Tuning a minibinder against a WhiB family regulator

The target is a WhiB family transcriptional regulator from Nonomuraea, or possibly one domain of it: MKERTRWWDFAACVGTDPDLFYPTRDDSPAEALHICRICQVRTECLSHCLLHGETHGIWGGTTEAERDAIRQAVTECP

The starting design is a 68-residue minibinder: SMFRKLLYLADKADPSQGDAVANVIGAIAEQLSFSSSQLRMLIRRLRRFDLDSPTIRDNIEELERMAQ

Here is the predicted structure of the unmutated complex.
Amino acid sequence: MKERTRWWDFAACVGTDPDLFYPTRDDSPAEALHICRICQVRTECLSHCLLHGETHGIWGGTTEAERDAIRQAVTECP
Amino acid sequence: SMFRKLLYLADKADPSQGDAVANVIGAIAEQLSFSSSQLRMLIRRLRRFDLDSPTIRDNIEELERMAQ
């Protein structure tokens, strides 16, 4: 039986302040990362981010800076 | 190959990046079909990070399940 339910409806961040996931340079990402750590659809969230080119914000337990560093390392792979 | 890139990422990453690296490897491994031997190599790399991290442990466990 195929479910038409979208995975993001089950994300742990549902009902939280969305600005937590778009911190400015002076904001700590810690609260958002903690929410992502307990999220049962964390992997789906990060896959969505990577597949759809989302560049900003906290996705799947990763910050924008972390994803930028990861992309650069991958590009430099011989 | 994406597999080589993920190994390179795990080898290059600073220890503070362990959670992010584990999450990225786990997400990509769900999308791509890696062999059991490739998955075990990725698991061995992730074990080099802080295993007190629930994030790293959870991603290792899922990769182990895939490798069976």

The site is mostly helical. In the starting model, binder helix 1 lies against target I70, A73, V74 and the tail from E76 to P78. Binder helix 2 runs past target E66 and I70, the loop at G60, and the stretch from R42 to S47, while helix 4 touches target R37. All structures and binding effects described here are inferred by computation, not observed. Each variant is made from the running best and compared with it, and mutations always refer to the binder.

Variant 1. Our calculations indicate that A27→D strongly disfavors complex formation. In the starting design, this helix 2 alanine rests against target L46; with aspartate, no reliable binding arrangement emerges. A likely reason is that a larger, charged side chain must give up its surrounding water to sit beside a leucine, which offers no polar partner in return. The starting design remains the running best.

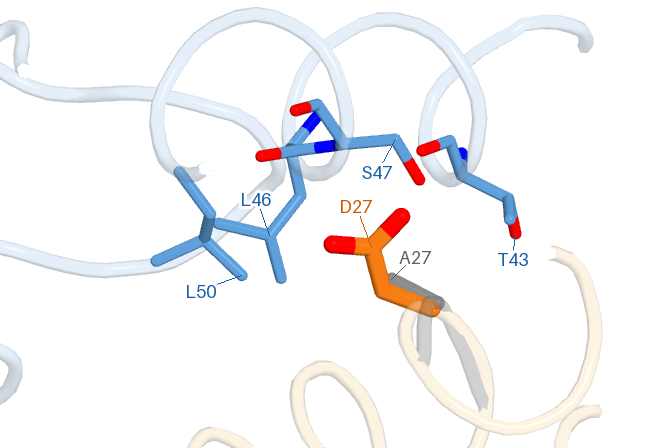
A27→D laid onto the earlier design's pose near target T43, L46, S47 and L50, with the old side chain gray, the new one orange and target residues blue. These views use one predicted model apiece and draw its polar contacts as dashes; only those that persist from model to model count as bonds in the text.

Variant 2. With Y8→R, the binder is predicted to bind much less tightly. The helix 1 tyrosine lies against target A73, E76, C77 and P78, whereas the arginine variant cannot be placed with confidence. Arginine might seem a good partner for E76, but the result suggests that this tail prefers a broad ring, a common companion for proline. Y8 stays.

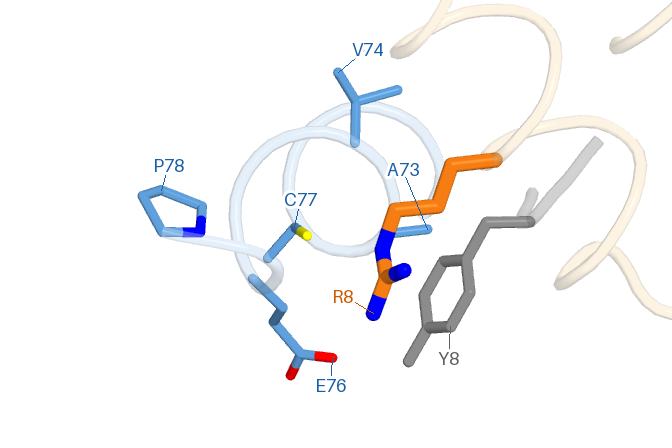
Y8→R beside target A73, V74, E76, C77 and P78.

Variant 3. N23→W, placed in the running best, shifts predicted binding sharply for the worse. From helix 2, the asparagine hydrogen bonds to target R42 and the backbone of target G60. Tryptophan leaves the model without a dependable pose, probably because its bulky ring can neither fit the same space nor reproduce the small amide's bonding. The mutation is dropped.

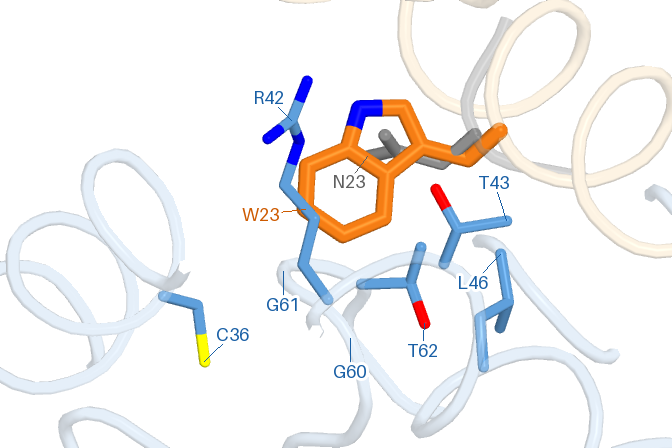
N23→W among target C36, R42, T43, L46, G60, G61 and T62.

Variant 4. The calculations indicate that D14→P favors complex formation. Neither residue keeps up a contact with the target, so the interface does not explain the gain. The position lies in the loop between binder helices 1 and 2, where proline may restrict the backbone and help hold those helices in place. This variant becomes the running best.

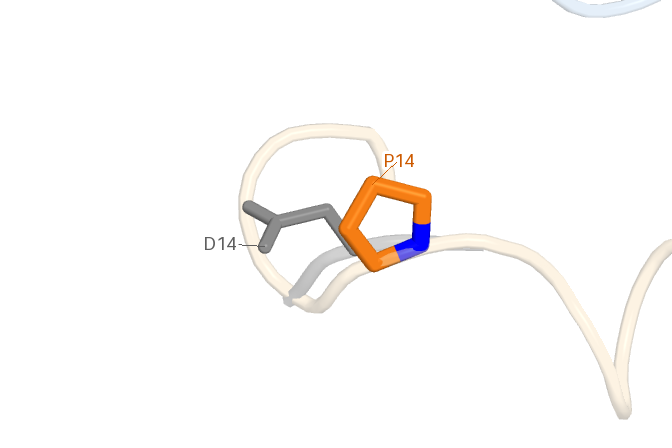
D14→P, with no target residue close enough to be drawn.

Variant 5. With L9→T + A20→P, the binder is expected to bind less tightly. On helix 1, L9 touches target I70 and V74, while the smaller, more polar threonine has no lasting contact. On helix 2, A20 sits against target E66, but the proline meets target W7 and E44 because the binder adopts a different pose. Either lost hydrophobic contact or a proline-distorted helix could be responsible, and neither mutation is kept.

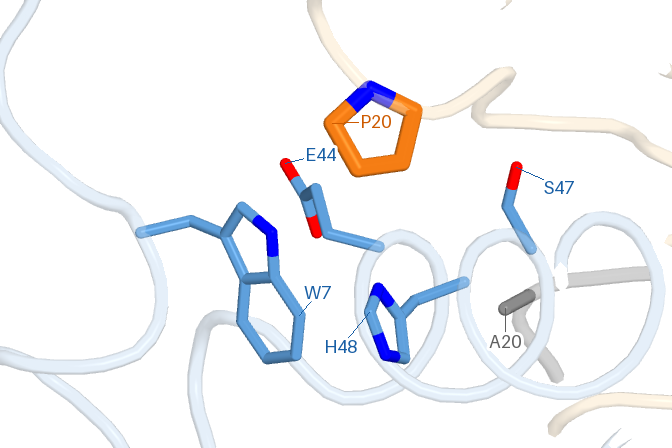
A20→P near target W7, E44, S47 and H48, with the old binder laid onto the new pose.

Variant 6. Introducing L9→F into the running best shifts modelled binding unfavorably. Phenylalanine still reaches target I70, but exchanges leucine's contact with target V74 for one with A73. Both side chains are hydrophobic, so the difference is probably one of shape: a rigid, flat ring may settle less well between these aliphatic residues. L9 is retained.

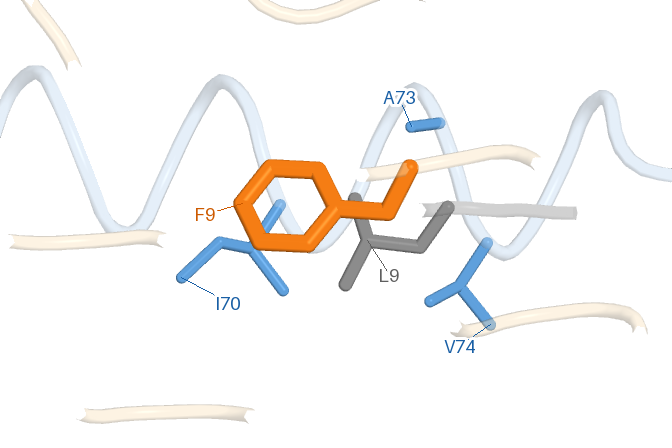
L9→F beside target I70, A73 and V74.

Variant 7. Our calculations find Q31→P + D50→E roughly neutral toward complex formation. On helix 2, Q31 touches target S47, and proline touches target L51 instead. Binder position 50, in a loop, has no regular target contact with either acid. Elsewhere, binder Y8 loses target E76 and binder E30 loses target T43. These contacts may matter little, or opposing effects may cancel. The running best is unchanged.

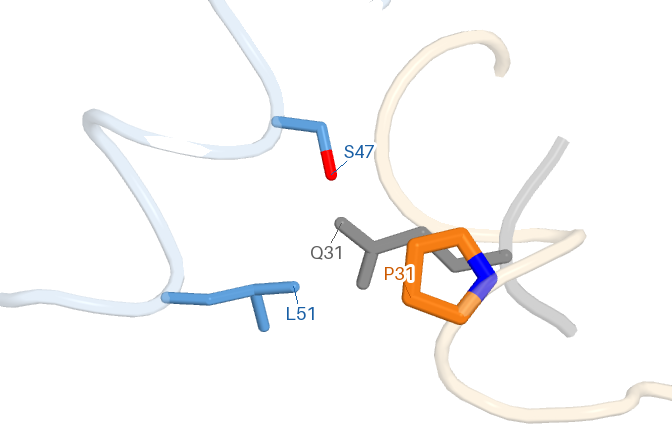
Q31→P beside target S47 and L51.

Variant 8. With A27→G, predicted binding is far weaker. In the running best, the alanine contacts target L46 and its backbone hydrogen bonds to target S47; the glycine variant yields no trustworthy complex. Glycine adds neither charge nor bulk, so those cannot be the only hazards here. Removing the methyl group probably leaves a gap against L46 and may also loosen helix 2. Alanine stays.

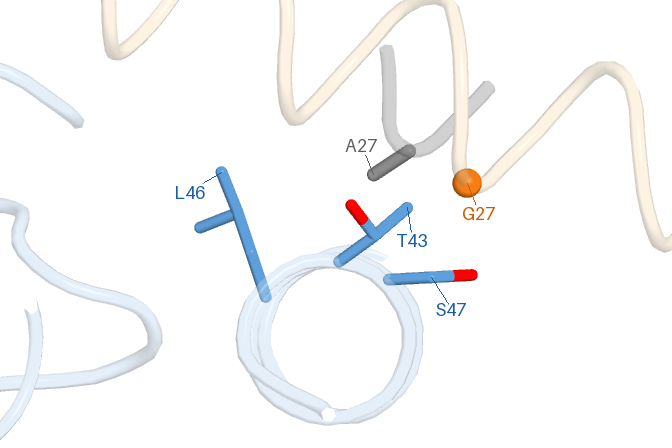
A27→G beside target T43, L46 and S47.

Variant 9. Q17→L, added to the running best, produces a large favorable shift in predicted binding. The glutamine, early in helix 2, only grazes target A69 and I70, whereas leucine settles against target E66 and A69. It plausibly covers the alanine's methyl group and the hydrocarbon part of the glutamate, extending the nonpolar interface without burying an amide. The running best now carries D14→P + Q17→L.

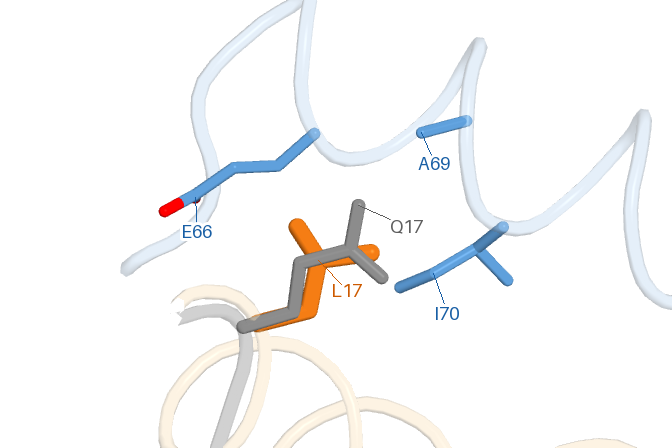
Q17→L beside target E66, A69 and I70.

Variant 10. By our calculations, Q31→H is about neutral toward complex formation. Glutamine's contact with target S47 disappears, and histidine forms no persistent replacement. Together with variant 7, this suggests that the side chain at position 31 contributes little: a residue can touch the target without being important to the complex. The running best keeps Q31.

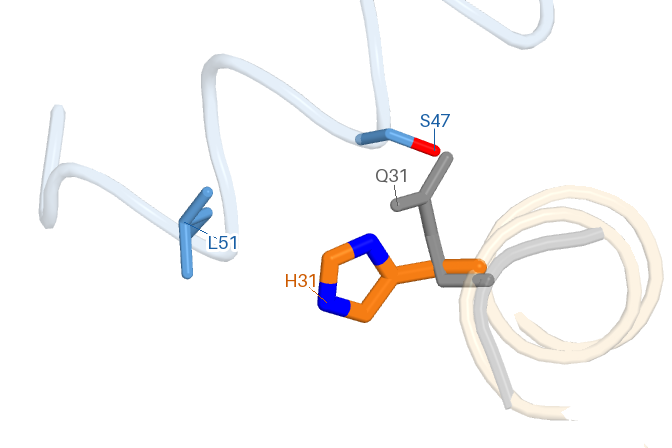
Q31→H near target S47 and L51.

Variant 11. With L9→I, the binder binds less tightly in the model. Isoleucine touches target I70 and V74 just as leucine does, so the contacts alone do not account for the loss. It branches closer to the backbone, which may alter the fit or suit helix 1 less well. As with phenylalanine, being hydrophobic seems insufficient, and leucine stays.

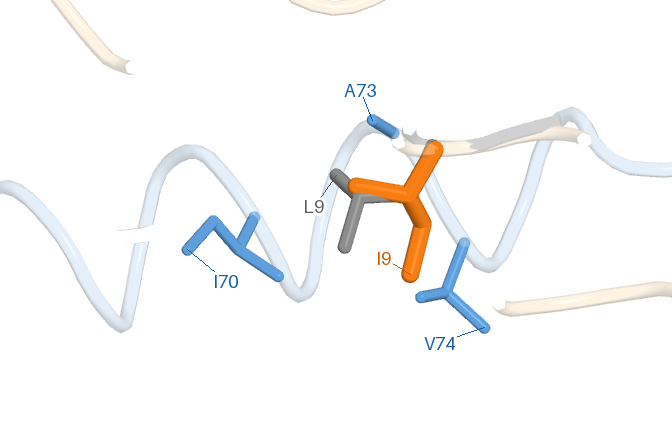
L9→I beside target I70, A73 and V74.

Variant 12. A27→L, made in the running best, shifts computed binding strongly downward. Alanine's contact with target L46 gives way to a model with no well-defined pose. Leucine matches its neighbor chemically but probably needs more room than exists. With aspartate and glycine also faring badly, the position looks like a close approach between helices, sized for a methyl group. The mutation is discarded.

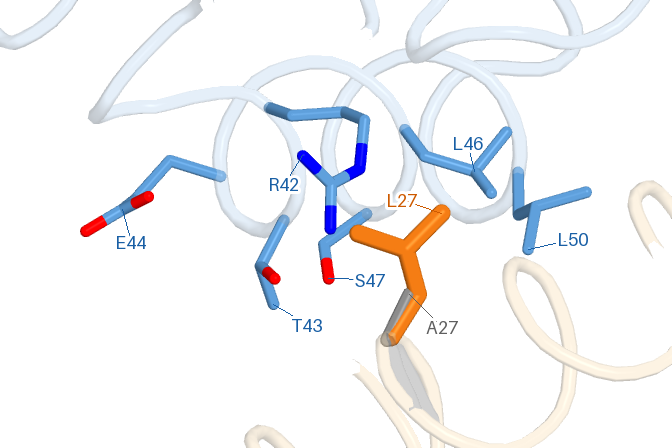
A27→L laid onto the earlier design's pose among target R42, T43, E44, L46, S47 and L50.

Variant 13. The calculations indicate that K5→Y + N23→T strongly disfavors complex formation. In the running best, K5 on helix 1 lies along target V74 and C77, while N23 hydrogen bonds to target R42 and the backbone of target G61. The variant has no convincing bound arrangement. Threonine may be too short to make asparagine's bonds, which would agree with variant 3, but the tyrosine could also be responsible. Neither is carried forward.

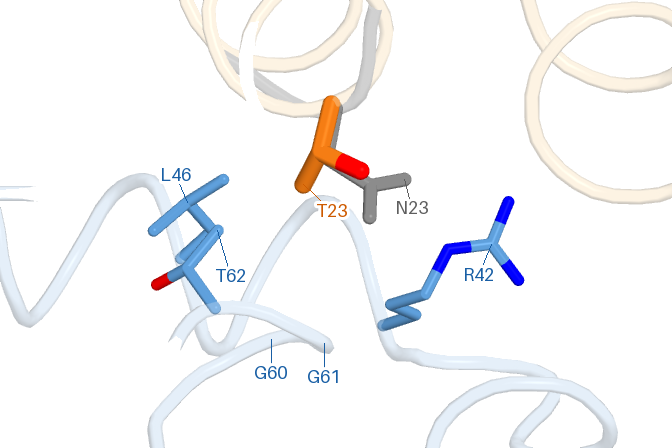
N23→T laid onto the earlier design's pose near target R42, L46, G60, G61 and T62.

Variant 14. With K5→R, the binder is predicted to bind about as tightly as before. Arginine preserves the contacts with target V74 and C77 and adds a hydrogen bond to the V74 backbone. Both residues offer a long hydrocarbon stem and a positive tip, and the extra bond may merely replace one with water. Lysine remains in the running best.

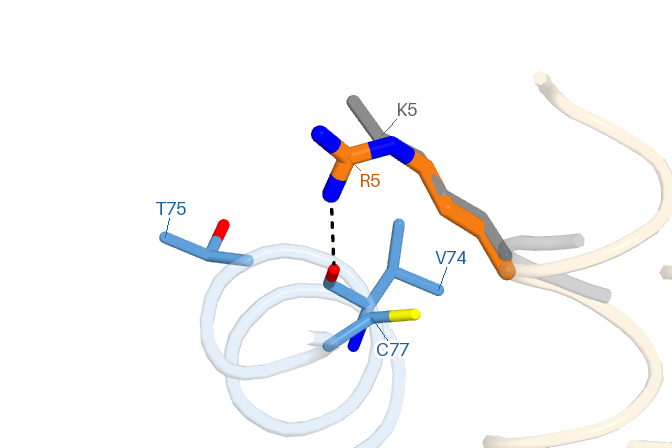
K5→R beside target V74, T75 and C77.

Variant 15. Placing D19→N + G26→L in the running best shifts predicted binding favorably. Both lie in helix 2. Position 19 has no sustained target contact before or after, while position 26 goes from skimming target T43 to resting against it. Binder V24 also gains contact with target L46, and binder E30 gains a hydrogen bond to T43. Leucine may fill space and steady the helix, but removing the charge at 19 could help too, so the credit belongs to the pair. Both join the running best.

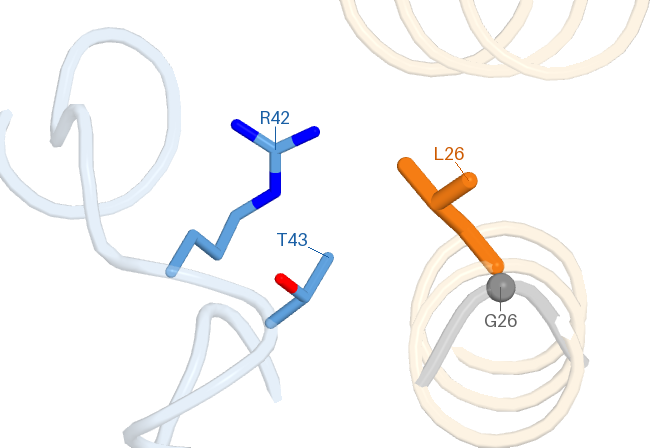
G26→L beside target R42 and T43.

Variant 16. Our calculations suggest that I28→M is essentially neutral toward complex formation. The helix 2 isoleucine makes no consistent target contact, and the longer methionine only brushes target S47 and L50. Such a glancing touch probably buries too little surface to matter. I28 is kept.

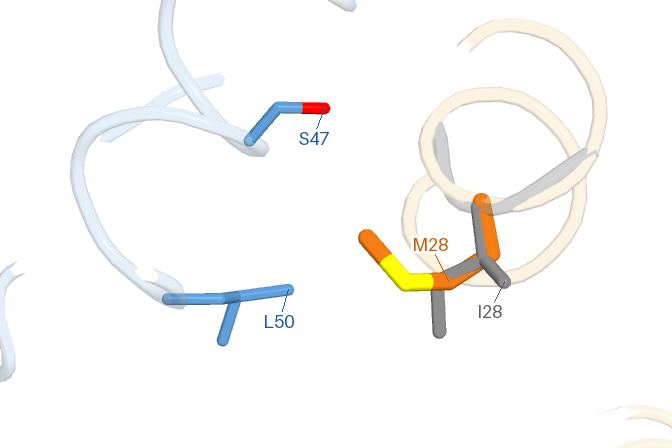
I28→M near target S47 and L50.

Variant 17. With L51→Q, the binder's expected affinity is about the same. This binder loop position does not engage the target steadily as either leucine or glutamine, which is consistent with a change in polarity having little effect. The running best stands.

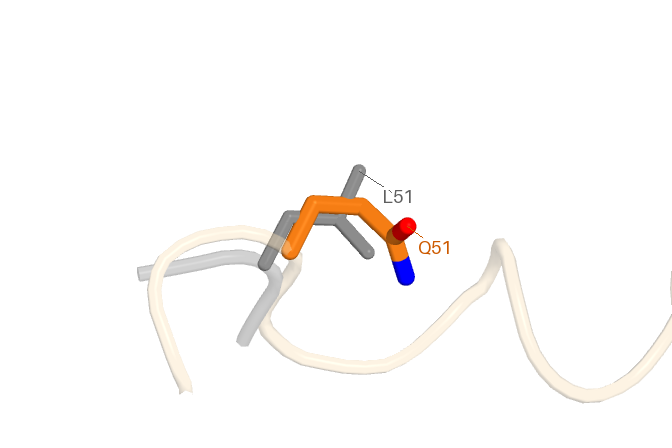
L51→Q in the binder, with no target residue near enough to be drawn.

Variant 18. L17→M, placed in the running best, leaves predicted binding about where it was. Methionine keeps the contacts with target E66 and A69 and also reaches target I70. Meanwhile, binder Y8 gains target A73 and binder V21 loses target I70. The contacts seem to be redistributed with little net benefit, suggesting that either nonpolar side chain suits this patch. Leucine is retained.

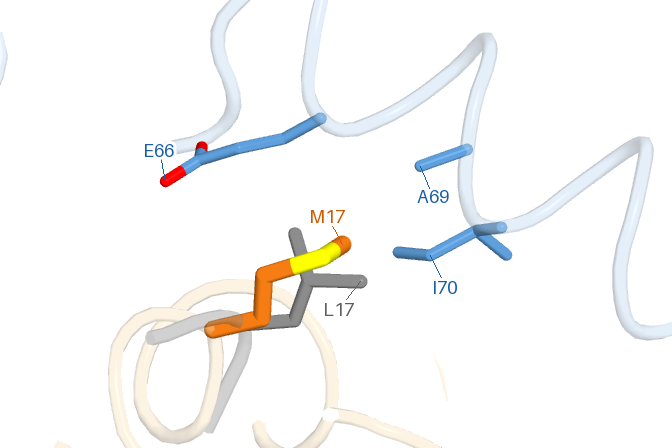
L17→M beside target E66, A69 and I70.

The overall best is variant 15, carrying D14→P + Q17→L + D19→N + G26→L. It is predicted to bind far better than the starting design, with a confidently modelled interface. Its sequence is: SMFRKLLYLADKAPPSLGNAVANVILAIAEQLSFSSSQLRMLIRRLRRFDLDSPTIRDNIEELERMAQ

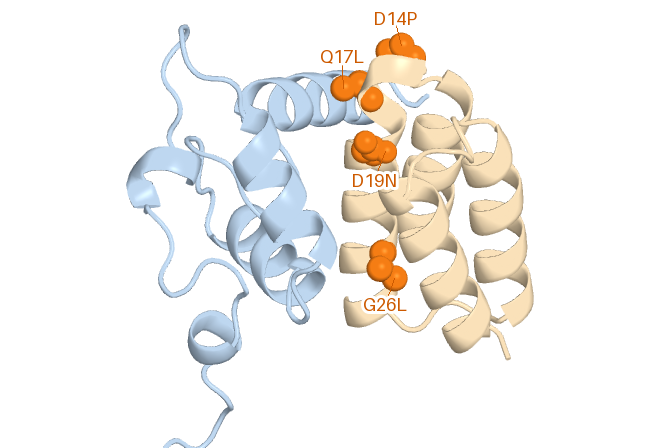
The whole final complex, with the target pale blue, the binder pale orange and the side chains that differ from the start as orange spheres.

The predictions favor a binder that fits this target closely through helices 1 and 2. On helix 2, they favor alanine at 27 against target T43 and L46, and asparagine at 23 to hydrogen bond with target R42 and the loop backbone at G60 or G61. Position 17 suits leucine or methionine over target E66 and A69. Leucine at 26 against target T43 is favored together with asparagine at 19, though neither was tested alone. On helix 1, the predictions favor tyrosine at 8 against the target's E76 to P78 tail, leucine at 9 beside target I70, and lysine or arginine at 5 along target V74 and C77. Proline at 14 is favored too, apparently indirectly.

The changes to avoid, by the same predictions, are charge, added bulk or glycine at binder position 27, a large ring at 23, arginine at 8, and even conservative hydrophobic swaps at 9. The pairs L9→T + A20→P and K5→Y + N23→T are also disfavored. Binder positions 28, 31, 50 and 51 tolerate the mutations tried, but show no clear predicted gain from them.